Researcher: The target is a dinitrogenase iron-molybdenum cofactor biosynthesis domain-containing protein from Mycoplasmatota: MRVAFAVNNNMITEHFGYCEYFVVYDISNNESLGSEIIKNPPHQRGLLPKFLKERNINVVVAGNMGQMAAENLKTNNIECYLGVSGRLVDVLNQYLEGKLKSNGVICNQHMHHGEGHHH

The starting binder is an antibody Fv: VH: QVQLVQSGAEVKKPGSSVKVSCKASGGSIEYQEIGWVRQAPGQGLEWVGSVLAHFNLQNYARKFQGRVTITADKSSNIAYMELTSLRFEDTAVYYCARNAIDKIDPNRYILRFVMDVWGQGTTVTVSS VL: QSALTQPPSASGSPGQSVTISCTGTYNDIRKLKHVSWYQQHAGKVPKLMIFEDSKRPSGVPDRFSGSKSGNTASLTVSGLQAEDEADYYCSSVGLTYLSRVFGGGTKLTVL

Where do they meet?

Modeller: H: and L: mark the binder's heavy and light chains, target residues have no prefix, and numbering is sequential along each chain. CDR-H3 runs beside the target strand from S35 to K39, with CDR-H2 nearby at Y21 and I37. The light chain reaches Y25, E31 and the helix from L88 to E97. All structures and binding changes here are computed, and none is confirmed by measurement. Each candidate is compared with the parent, the best design so far.

Researcher: If L:K33S and L:Y97S are made, does binding suffer?

Modeller: Yes, predicted binding suffers, so the parent stays. In CDR-L3, L:Y97 lies against Y25, G34 and S35, whereas the small serine reaches only S35. Its neighbour L:T96 also loses a backbone hydrogen bond to Y25. Position L:33 hardly meets the target either way, so the missing ring is the likelier cause.

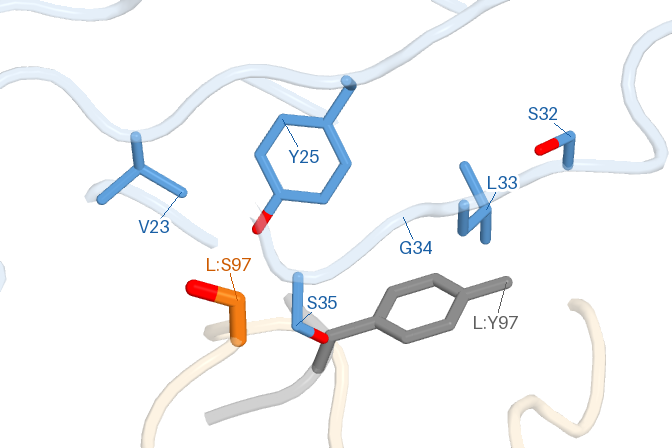
L:Y97S near Y25, G34 and S35, with the old side chain gray, the new one orange and target residues blue. Throughout, dashed lines are the polar contacts of just the one model drawn; some don't hold up in repeat predictions, and the text doesn't count them.

Researcher: Is H:D105Y with L:L98V likely to gain or lose affinity?

Modeller: It is predicted to lose a great deal. In the parent, H:D105 in CDR-H3 forms a salt bridge with R55, while L:L98 only grazes the target. Uncharged tyrosine cannot replace that bridge, which may matter, but the candidate cannot be placed reliably enough to read its contacts.

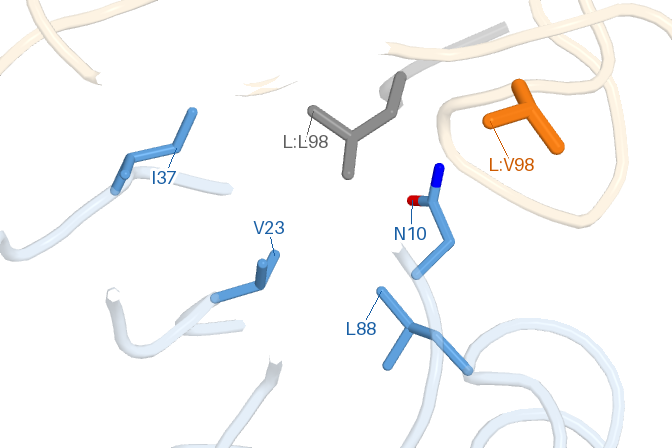
L:L98V laid onto the parent's pose, beside N10, V23, I37 and L88.

Researcher: Good or bad for binding: H:F55D, H:Q58L and L:T96F?

Modeller: Very bad, by prediction, and the binding position is uncertain. The parent's H:F55, in CDR-H2, rests on I37 and K39, while H:Q58 and L:T96 make backbone hydrogen bonds to N10 and Y25. Aspartate plausibly suits the nonpolar I37 poorly, though any of these swaps could contribute.

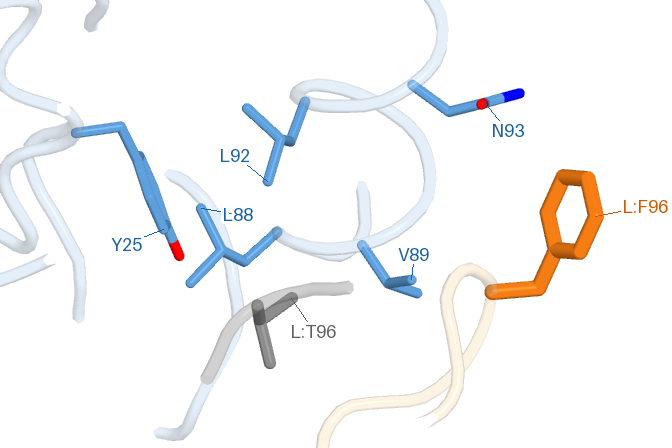
L:T96F laid onto the parent's pose, near Y25, L88 and V89.

Researcher: Does combining H:L52E, H:F55E and H:Q58N gain or lose affinity against the parent?

Modeller: It loses predicted affinity heavily, again with no dependable pose. H:L52 skims I37 and H:F55 leans on it, so these CDR-H2 swaps bring negative charges toward a hydrophobic side chain. The cost of burying them is a possible explanation.

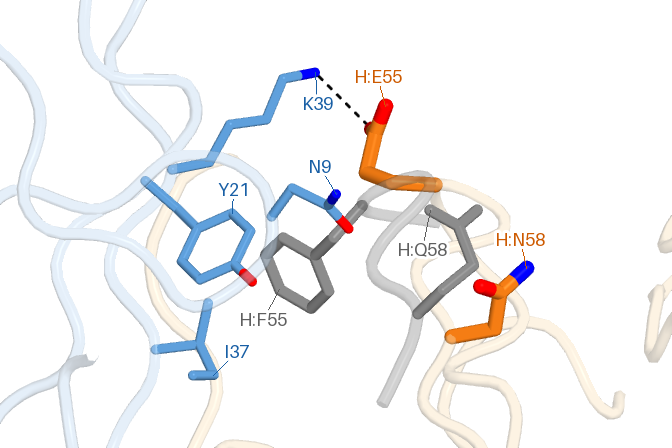
H:F55E and H:Q58N with N9, Y21, I37 and K39.

Researcher: Would binding suffer with H:F55Y, L:T96W and L:Y97S?

Modeller: Yes, severely in the model, so the starting design remains the parent. H:Y55 keeps the old ring's contacts and adds Y21. But L:W96 trades Y25, L88 and V89 for N93, and L:S97 has no stable contact. The pose shifts, and L:R30 loses its bonds to N93 and E97. The damage appears to lie mainly on the light chain.

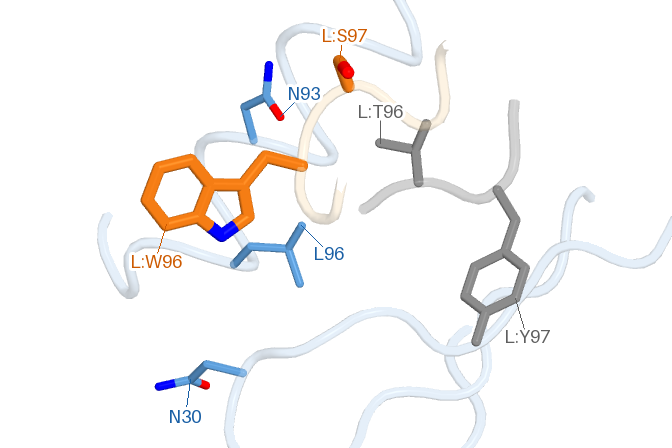
L:T96W and L:Y97S near N30, N93 and L96, with the parent laid onto the new pose.

Researcher: Assess H:Y31N, H:N107Y and L:Y97L together: a gain or a loss?

Modeller: A predicted gain, and this becomes the parent. H:Y107 in CDR-H3 keeps the asparagine's backbone pairing with K39 and its contact with F51, and spreads over K39, P41 and P42. Prolines offer good surfaces for an aromatic ring. L:L97 moves to the nonpolar V23 and I37, and H:L111 gains backbone pairing with S35. Position H:31 has no lasting contact, so the other swaps probably matter more, though neither is isolated.

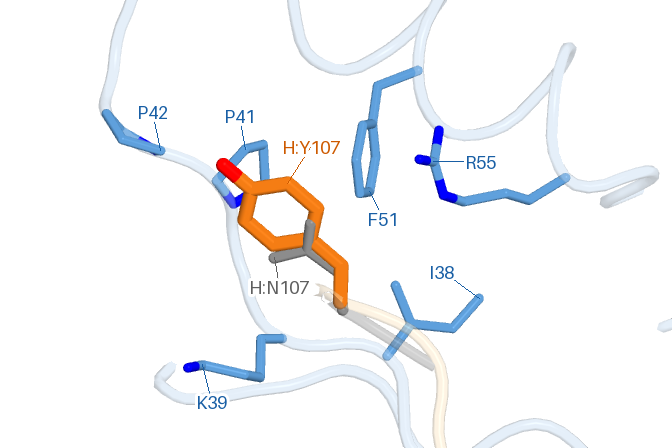
H:N107Y among K39, P41, P42 and F51.

Researcher: Are H:L57M and L:T96D good or bad for binding?

Modeller: Good, as computed, and both carry forward. In CDR-H2, H:M57 retains Y21 and also reaches I37, perhaps because methionine is longer and more flexible. L:D96 only brushes V89, where threonine sat closely. The pose shifts too, bringing H:L111 onto I37 and L:L97 onto Y25 while breaking the salt bridge from L:K31 to E31, so the benefit may be distributed.

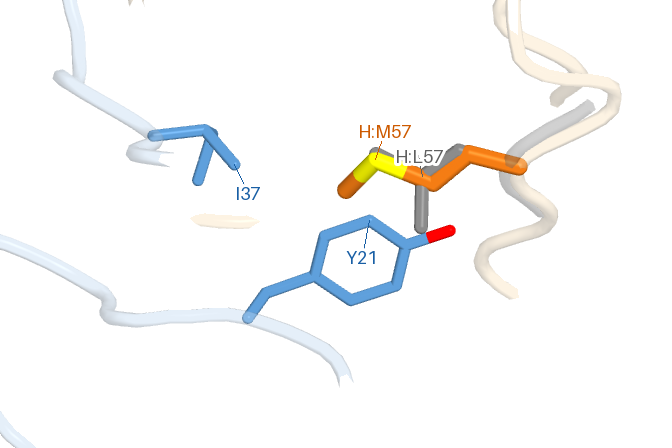
H:L57M beside Y21 and I37, with the parent laid onto the new pose.

Researcher: How does affinity compare with the parent after H:Q58K, H:F113Y and L:L95Q?

Modeller: Predicted affinity rises, making this the new parent. H:F113 in CDR-H3 simply rests on S35. Tyrosine, with its added hydroxyl, covers G34 and S35 and hydrogen-bonds to their backbone and the S35 side chain. Position H:58 stays out of contact, and L:Q95 sits more loosely at V89 than leucine. The new bonds are a plausible source of the gain, but the swaps come together.

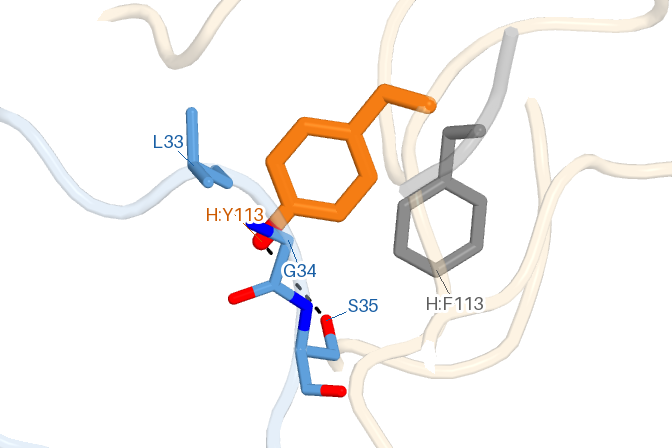
H:F113Y beside L33, G34 and S35.

Researcher: If H:D105L, H:Y109M and L:D96N are made, does binding suffer?

Modeller: Yes, it is predicted to fall sharply. H:L105 gives up the R55 salt bridge and finds no replacement contact. H:M109 preserves backbone pairing with I37, and L:N96 keeps V89 while adding a backbone hydrogen bond to Y25. The lost charge pair is the leading suspect, consistent with the candidate carrying H:D105Y.

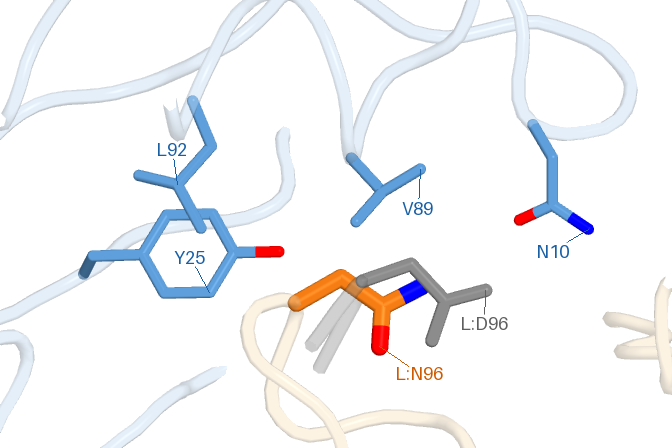
L:D96N with N10, Y25, V89 and L92.

Researcher: Is a candidate with H:N59K, H:Y109I and H:L111I likely to gain affinity or lose it?

Modeller: It is expected to lose. H:K59 gains a hydrogen bond to N10 and H:I109 still pairs with I37, but the pose moves, and H:I111 loses backbone pairing with S35 and most of its hold on I37. Isoleucine branches closer to the backbone than leucine and may fit this stretch less well.

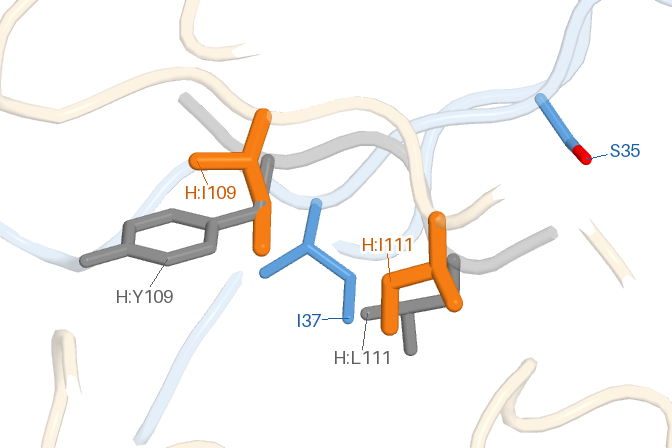
H:Y109I and H:L111I alongside S35 and I37.

Researcher: Good or bad: H:Y109N with L:N27E?

Modeller: Bad for predicted binding. H:N109 keeps the backbone bond to I37 and even settles against it. In CDR-L1, L:E27 loses the asparagine's faint contacts with N93 and E97, perhaps through repulsion by E97. Elsewhere, L:I29 leaves E97 and H:Y113 loses its bond to G34. The contacts do not clearly single out either swap.

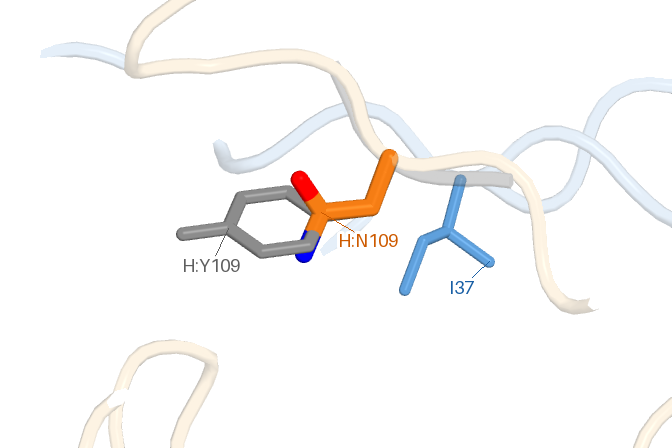
H:Y109N next to I37.

Researcher: Explain whether H:I110G, H:Y113L and L:N27L gain or lose affinity.

Modeller: Neither; modelled affinity is about conserved, and the parent stays. Glycine gives up the close fit of H:I110 against L33, G34 and E36, and neither new leucine holds the target. New contacts from H:H54 to K39 and H:F55 to Y21 may compensate. The H:Y113 hydrogen bonds therefore seem dispensable in this setting.

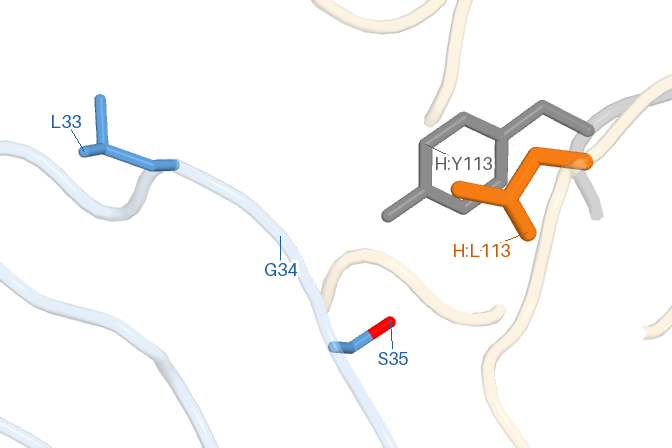
H:Y113L beside L33, G34 and S35.

Researcher: Would H:L111Q with H:Y113L hurt binding?

Modeller: Yes, the prediction is weaker binding. H:Q111 retains the S35 backbone pairing and I37 contact, but H:L113 loses the tyrosine's hydrogen bonds and merely skims G34. Since the previous candidate tolerates H:Y113L, the cost may come from polar glutamine against I37, or from the absence of compensating contacts.

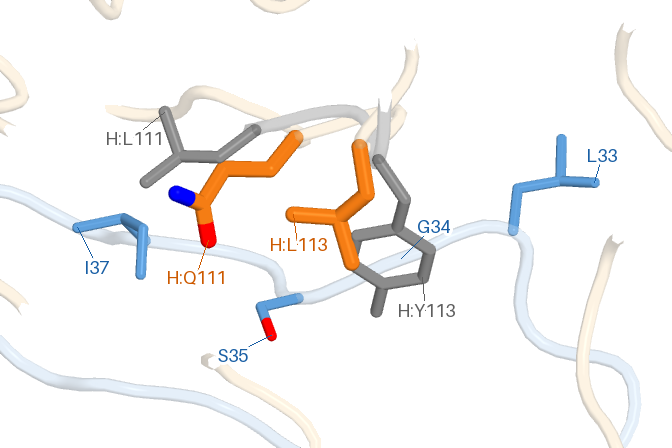
H:L111Q and H:Y113L with L33, G34, S35 and I37.

Researcher: Assess the likely affinity change for H:M57L, H:N59R and H:I110L.

Modeller: A computed loss. Returning H:57 to leucine keeps Y21 but surrenders I37. H:L110 meets the same residues as isoleucine, and H:59 remains marginal. This supports the idea that methionine's reach helps, without isolating it.

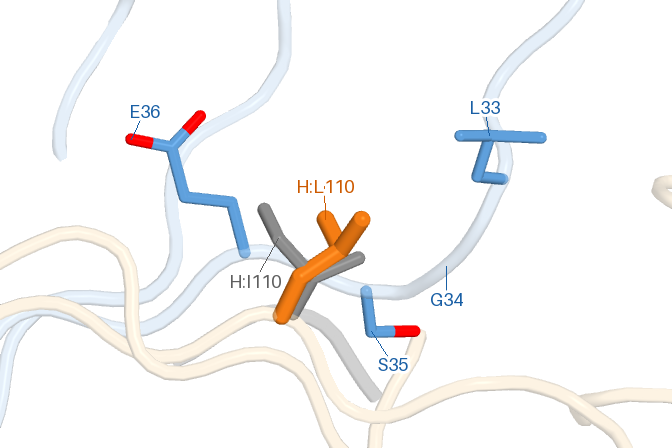
H:I110L alongside L33, G34, S35 and E36.

Researcher: Are L:I29L and L:D96I good or bad for binding?

Modeller: Bad, the model predicts. In the parent, L:I29 in CDR-L1 lies against L96 and E97, and L:D96 against V89. Neither replacement keeps a stable contact, the pose shifts, and L:L97 comes off Y25. Fit along this helix seems to matter more than added hydrophobicity.

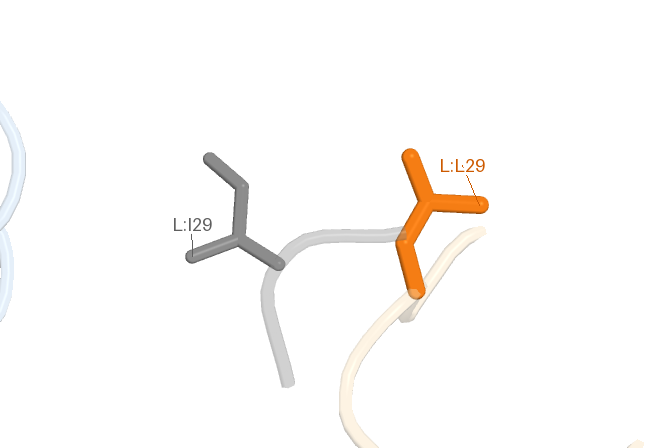
L:I29L with the parent laid onto the new pose and no target residue near enough to draw.

Researcher: Which design is best overall?

Modeller: The one carrying H:Y31N, H:L57M, H:Q58K, H:N107Y, H:F113Y, L:L95Q, L:T96D and L:Y97L. Its interface is modelled with confidence, and its predicted binding is far better than the starting design's.

Its sequence is: VH: QVQLVQSGAEVKKPGSSVKVSCKASGGSIENQEIGWVRQAPGQGLEWVGSVLAHFNMKNYARKFQGRVTITADKSSNIAYMELTSLRFEDTAVYYCARNAIDKIDPYRYILRYVMDVWGQGTTVTVSS VL: QSALTQPPSASGSPGQSVTISCTGTYNDIRKLKHVSWYQQHAGKVPKLMIFEDSKRPSGVPDRFSGSKSGNTASLTVSGLQAEDEADYYCSSVGQDLLSRVFGGGTKLTVL

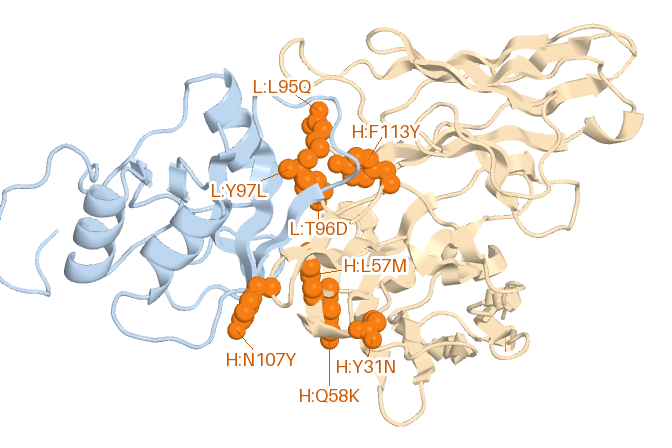
The whole final complex, with the target pale blue, the binder pale orange and side chains that differ from the start as orange spheres.

Researcher: What does this target want from a binder?

Modeller: The predictions favor a CDR-H3 that pairs backbone to backbone with the target strand, through H:107, H:109 and H:111 to K39, I37 and S35. Around it they favor aspartate at H:105 for R55, an aromatic ring at H:107 for P41, P42 and F51, and leucine at H:111. Tyrosine suits H:113, though it is not always needed. Every candidate replacing H:Y109 fares worse, for reasons its contacts leave unclear.

They also favor nonpolar cover over I37 from H:F55 and H:M57, leucine at L:97 for V23, Y25 and L92, and isoleucine at L:29 against the helix. They disfavor acids at H:55, losing the charge at H:105, serine at L:97 and bulky hydrophobic residues at L:96. Because the swaps come in groups, each preference for a single position remains an inference.